# Nanobody binder to a T9SS type A sorting domain-containing protein (*Salegentibacter* sp. BLCTC)

Target: KSSLNVSLAPNPVNSGGTMELLTDFPEEELETMHLSIHNLNGGLIQQMKSNSKSTNITLPYNLEIGVYILKIETKSIYKSLKFIVK

Starting nanobody, numbered sequentially along the chain: EVQLVESGGGVVQPGGSLRLSCAASGSISSNSLMAWYRQAPGKQRELVALIISGKSYLSADSVKGRFTISRVNAKDTVYLQMNSLRPEDTALYYCYMLNITASGESDYWGQGTLVTVSS

A model of the two together, with the target as the first chain:
């Protein structure tokens, strides 16, 4: 039974650190996958495209400590994850 | 399900002190992030201080040296000690909690407690 899964590690992550996003999305969804990171007020921090079930995401150095949101969007999938920068 | 209830807000003169409390109820992980955010009129919500697993204490530059966050593990309560209060500290202060587990994350906000610093 399909529940589309995502995971993000490490969490917490250091400013300037790299996280790995893993998905079990179908290949057709991966073709249009867009990732964006926002602060809790909705301000855009960064964005990128990916077409892989495994994506490395490297954060800006000097990113302020706090809680952030990773938004994952494809043709038909929308997911978000909160993570901690320390 | 977690509920957060803030208390301790009020009116205080500049230079004064207040201690805010946030009591958490429900299923709470000892590895949760707990934090205080504040929102002044006309401004965006900003982080004041956070505590992660009891090991990290962080304050915004504007409150560094004046505010201290602490947590008592046995009580599921987080405190914000605010000293040397200034009019610009006037804001609605929110308690925030983020639980991160292997299967996902969930977050919770309190309703806020108002702090007014005026003469």

All structures here are computed models, and every change in binding is likewise a prediction, not a measurement.

## 1. Y96K

Y96 sits in CDR3 of the binder, where its aromatic ring packs against V67, a strand residue of the target. The replacement swaps the ring for a long, flexible, positively charged chain.

With Y96K applied, binding to the target is presumably much reduced, and the baseline stays as it was. The model no longer places residue 96 dependably against the target. A likely reason is that a charged chain is a poor partner for greasy V67.

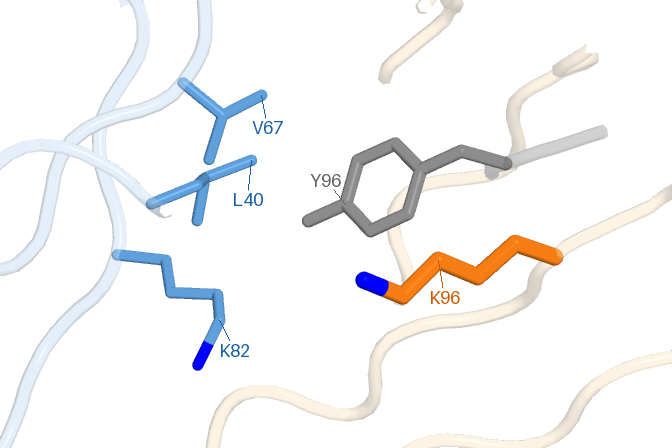
Close-up of Y96K, with the old side chain in gray, the new one in orange and the target's L40, V67 and K82 in blue. The close-ups each come from a single predicted structure, whose polar contacts are dashed; a bond that most other predictions lack is treated as absent in the text.

## 2. D107N

D107, also in CDR3, lies against the target's K82 and forms a salt bridge with it. Asparagine is almost the same size but carries no charge.

What D107N is predicted to do to binding is weaken it, so D107 stays in the baseline. N107 still lies against K82, but the salt bridge is gone. Since shape barely changes, the lost charge attraction probably accounts for the drop.

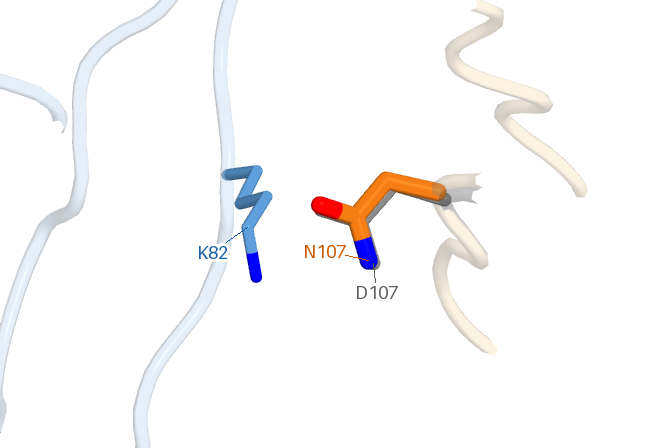
Close-up of D107N beside the target's K82.

## 3. Y96Q

This round returns to Y96 and its contact with the target's V67. Glutamine is polar and flexible like lysine, but uncharged.

The predicted effect of Y96Q on binding is strongly unfavorable, and the baseline is unchanged. Again the model finds no dependable placement for the new side chain. Because Q96 is neutral, charge cannot be the whole problem at this position; a flexible polar chain facing V67 seems to be enough.

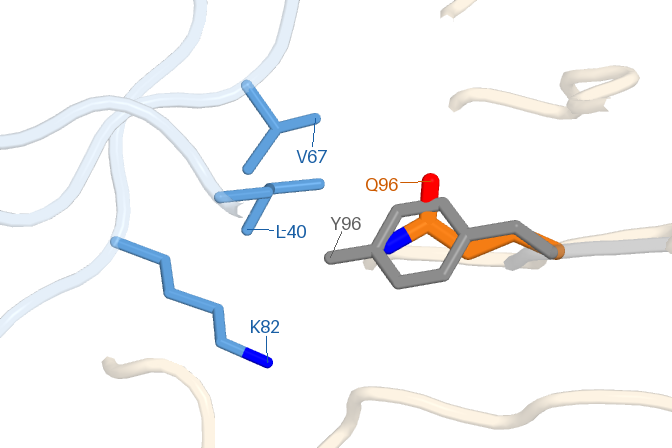
Close-up of Y96Q, with the target's L40, V67 and K82.

## 4. Y96R

The same tyrosine, still packed on V67 in the baseline, now gives way to arginine, which is longer than lysine and also positively charged.

With Y96R applied, binding is presumably much reduced, and Y96 is kept. R96 has no reliably modelled position either. The result fits the same inference as for lysine and glutamine: long polar chains do not replace the ring against this greasy patch.

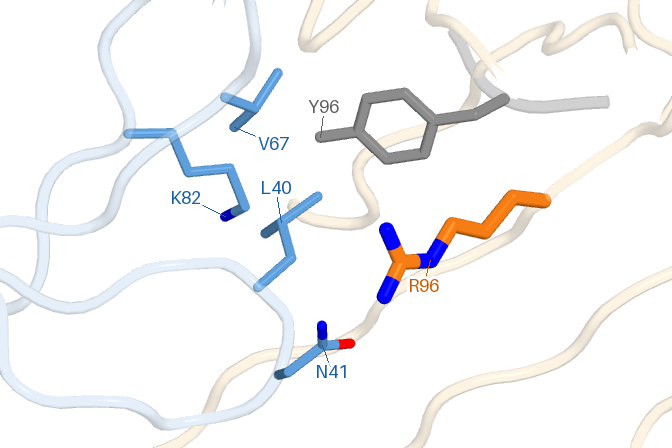
Close-up of Y96R, with the target's L40, N41, V67 and K82.

## 5. I100F

I100, in CDR3, touches the target's N11, in a loop, and I84, in a strand. The replacement trades a branched aliphatic side chain for a larger, flat aromatic one.

What I100F does to binding, by prediction, is strengthen it, and F100 enters the baseline. F100 keeps I84 but gives up N11. In CDR2, Y57 now reaches K86 and S59 reaches I65. The broader ring probably suits the greasy surface at I84, though the added CDR2 contacts may contribute too.

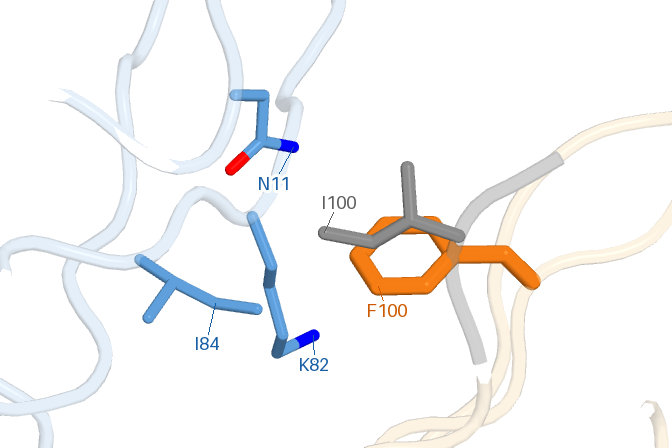
Close-up of I100F, with the target's N11, K82 and I84.

## 6. S59P + L98F

Two replacements come together. S59, in CDR2, touches the target's I65, and proline makes that position more rigid. L98, in CDR3, packs against V67, K82 and I84, and phenylalanine puts a bulkier ring there.

The predicted effect of S59P + L98F on binding is strongly unfavorable, so neither is kept. P59 still meets I65, while F98 holds K82 and I84 but loses V67. F100 picks up N11; L47 lets go of I65, and Y57 of K86. The bulkier ring may fit poorly beside V67, but the pair cannot be separated, so neither replacement can be blamed alone.

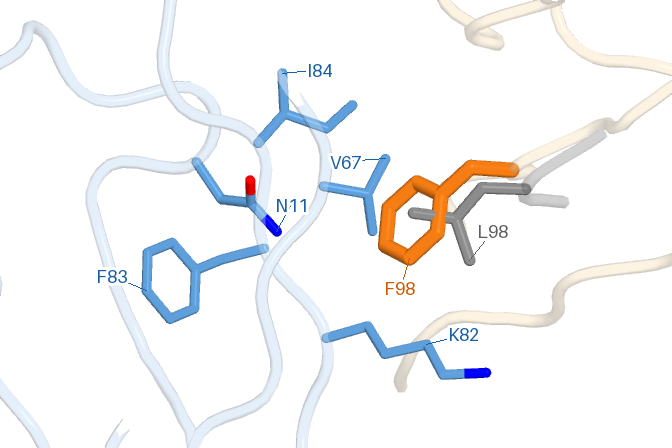
Close-up of L98F, with the target's N11, V67, K82, F83 and I84.

## 7. Y57F

Y57, in CDR2, lies against two loop residues of the target, I65 and K86. Phenylalanine keeps the ring and removes only the hydroxyl group.

With Y57F applied, binding is presumably reduced, and the baseline keeps Y57. F57 makes no lasting contact with the target. S59 also loses I65 and L98 loses I84, while L58 gains K86 and the side chain of Y37 gains a hydrogen bond to the backbone of V67. As the hydroxyl is the only group removed, its polarity probably helps the tyrosine stay near charged K86.

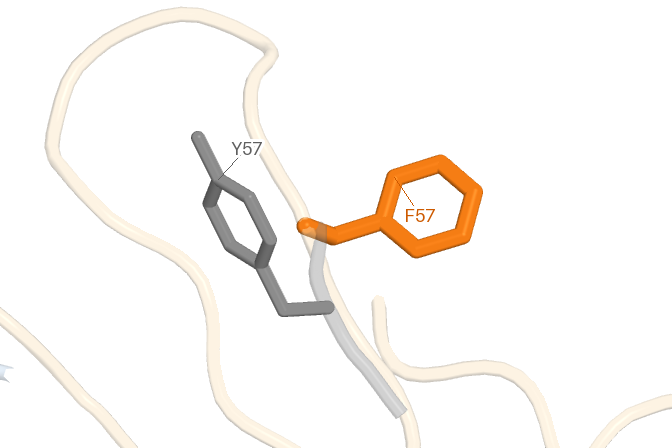
Close-up of Y57F, with the old binder laid onto the new pose; no target residue is close enough to be drawn.

## 8. Y96A

In the current baseline, Y96 packs against both L40 and V67 of the target. Alanine cuts the side chain back to a single methyl group.

What Y96A is predicted to do to binding is leave it about as it is; the baseline keeps Y96. A96 has no steady contact, and the whole binder shifts on the target. L33 loses V67 and I84, and Y57 loses I65, but L50 gains I84 and L58 gains I65 and K86. The new contacts plausibly make up for the lost ones, and a small nonpolar residue brings no unpaired polar group.

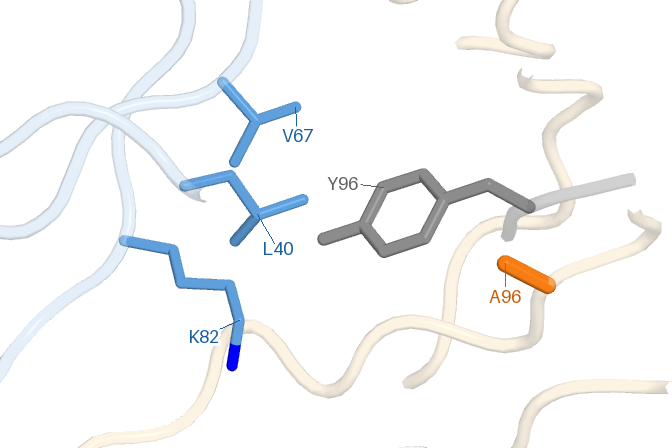
Close-up of Y96A, with the target's L40, V67 and K82.

## 9. I52Y

I52, in CDR2, only grazes the target's P12 and I84. Tyrosine offers a much larger aromatic side chain with a polar tip.

The predicted effect of I52Y on binding is favorable, and Y52 joins the baseline. Y52 packs firmly on both P12 and I84, while S59 loses I65 and L98 loses I84. The larger ring probably covers nonpolar surface that isoleucine barely reaches, which would outweigh those losses.

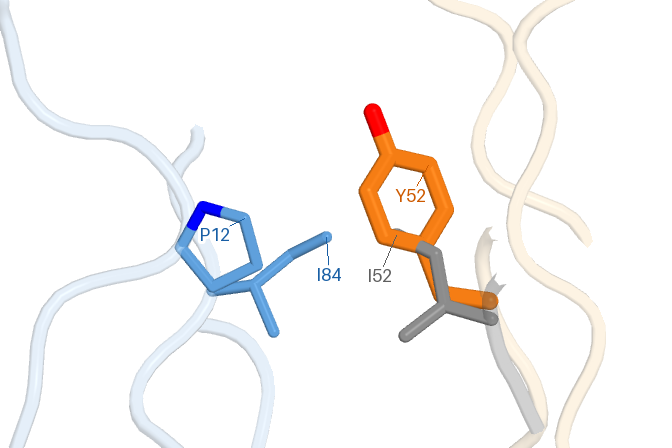
Close-up of I52Y, with the target's P12 and I84.

## 10. L33A + E105D

L33, in CDR1, packs on the target's V67 and I84. E105, in CDR3, packs on L81 and K82, and its side chain hydrogen-bonds to the backbone of K82. One replacement trims a greasy side chain; the other shortens an acid while keeping its charge.

With L33A + E105D applied, binding is presumably enhanced, and both enter the baseline. A33 only grazes I84. D105 gives up L81 but keeps its hydrogen bond and adds a salt bridge with K82. Y37 gains a side-chain hydrogen bond to the backbone of V67, and L50 loses G66. The new salt bridge is a plausible source of the gain, but the two replacements are not tested apart.

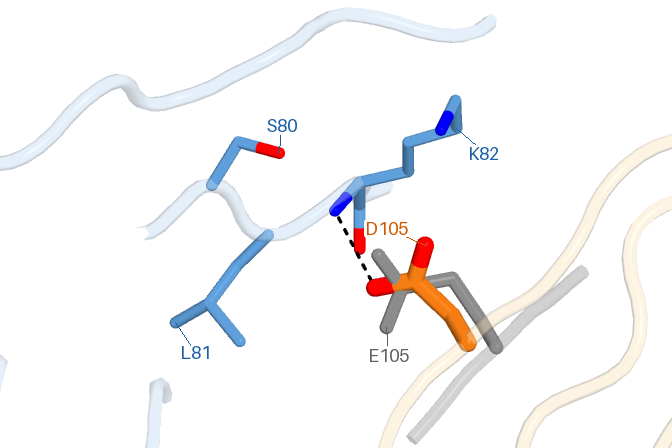
Close-up of E105D, with the target's S80, L81 and K82.

## 11. F100R + D105E

F100 packs on the target's I84; D105 holds K82 through a salt bridge and a hydrogen bond to its backbone. This round puts a long, positive side chain at 100 and restores the longer acid at 105.

What F100R + D105E does to binding, by prediction, is weaken it severely, and the baseline is unchanged. R100 leaves I84 and hydrogen-bonds to the backbone of K82. E105 regains L81 and keeps its hydrogen bond, but not the salt bridge. R45 gains a side-chain hydrogen bond to the backbone of L40, Y57 gains I65, and L98 loses V67. Losing the ring on I84 and the salt bridge may both hurt, in shares that cannot be told apart.

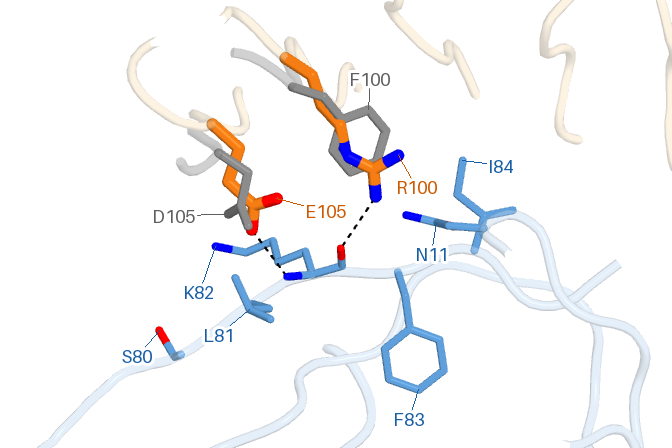
Close-up of F100R and D105E, with the target's N11, S80, L81, K82, F83 and I84.

## 12. Y96F

Y96 again packs on the target's L40 and V67. Phenylalanine keeps the ring and drops the hydroxyl.

The predicted effect of Y96F on binding is unfavorable, and Y96 stays. F96 touches the same two residues, so the contacts do not explain the drop. The hydroxyl may matter in this baseline, but that is only a guess.

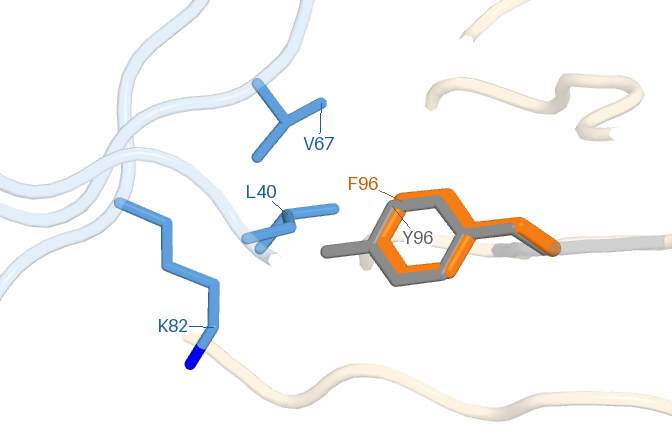
Close-up of Y96F, with the target's L40, V67 and K82.

## 13. F100T

F100 packs on the target's I84. Threonine is much smaller and partly polar.

With F100T applied, binding is presumably reduced, and F100 remains. T100 has no steady contact with the target, probably because it is too small to cover I84 as the ring does.

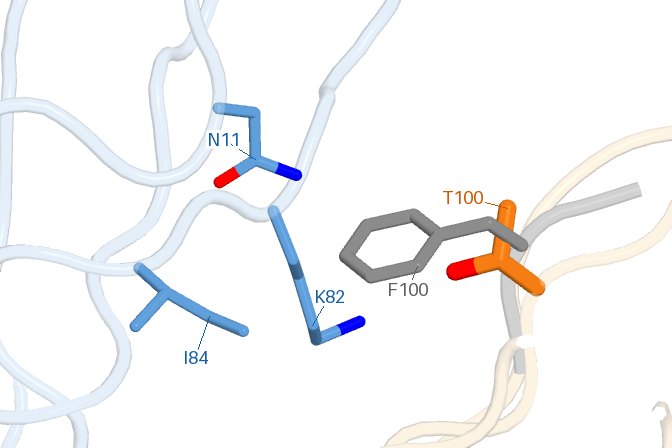
Close-up of F100T, with the target's N11, K82 and I84.

## 14. F100L

The same contact with I84 is tested with leucine, which is greasy but smaller than phenylalanine and not aromatic.

What F100L is predicted to do to binding is weaken it, so the baseline does not change. L100 leaves I84 and only grazes N11 and K82, although Y57 gains I65. Greasiness alone seems insufficient here; the size and flatness of the ring probably count.

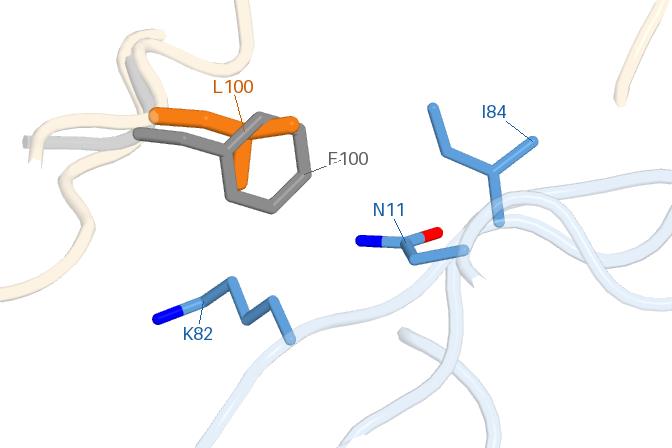
Close-up of F100L, with the target's N11, K82 and I84.

## 15. L98T

L98 packs on the target's V67 and K82 in the current baseline. Threonine is shorter and brings a hydroxyl group.

The predicted effect of L98T on binding is strongly unfavorable, and L98 is kept. T98 only grazes K82 and no longer meets V67, while F100 gains K82. The likely cause is the loss of greasy bulk against V67.

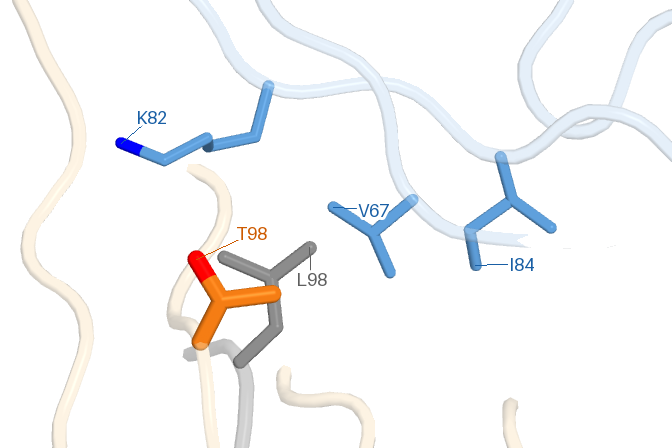
Close-up of L98T, with the target's V67, K82 and I84.

## 16. L98G

Here L98, with its contacts to V67 and K82, is replaced by glycine, which has no side chain beyond a hydrogen.

With L98G applied, binding is presumably much reduced, and the baseline stands. G98 only grazes K82. F100 spreads onto N11, V67 and K82, but D105 loses its packing and hydrogen bond at K82. Removing the leucine probably leaves a gap that F100 does not make good.

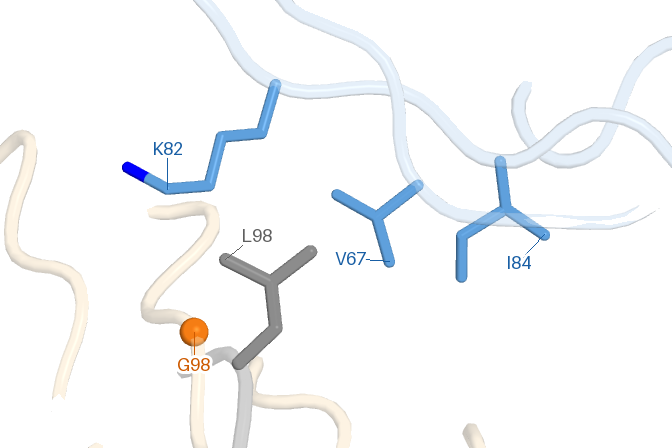
Close-up of L98G, with the target's V67, K82 and I84.

## The overall best design

The best design is the baseline from round 10, carrying L33A, I52Y, I100F and E105D. It is predicted to bind far more strongly than the starting nanobody, with a confidently modelled interface.

Final sequence: EVQLVESGGGVVQPGGSLRLSCAASGSISSNSAMAWYRQAPGKQRELVALIYSGKSYLSADSVKGRFTISRVNAKDTVYLQMNSLRPEDTALYYCYMLNFTASGDSDYWGQGTLVTVSS

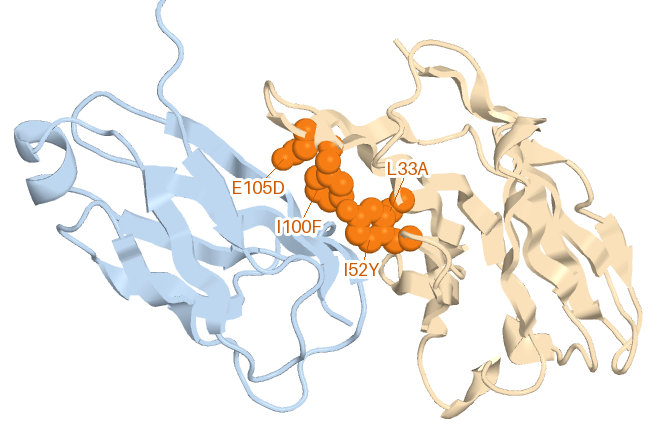
The whole final complex, with the target in pale blue, the binder in pale orange and the side chains that differ from the start as orange spheres.

## What this target wants from a binder

The predictions favor greasy and aromatic side chains over the target's nonpolar surface, with acids placed at K82.

Position 98 needs leucine against V67 and K82: threonine and glycine both fare far worse, and phenylalanine does too, though only alongside S59P. Position 100 favors phenylalanine on I84 over isoleucine, leucine or threonine; arginine also fails there, but together with D105E. Position 52 favors tyrosine, which covers P12 and I84.

At K82, keep a negative charge at 107, since neutral asparagine is predicted to weaken binding. Aspartate at 105 adds a second salt bridge and looks promising, but it arrives with L33A and is reversed only alongside F100R, so its own share remains open.

Position 96 is best left as tyrosine over L40 and V67. Lysine, arginine and glutamine are to be avoided; alanine is roughly neutral in an earlier baseline, and phenylalanine is worse for reasons the contacts do not show. At 57, keep tyrosine near K86, hydroxyl included.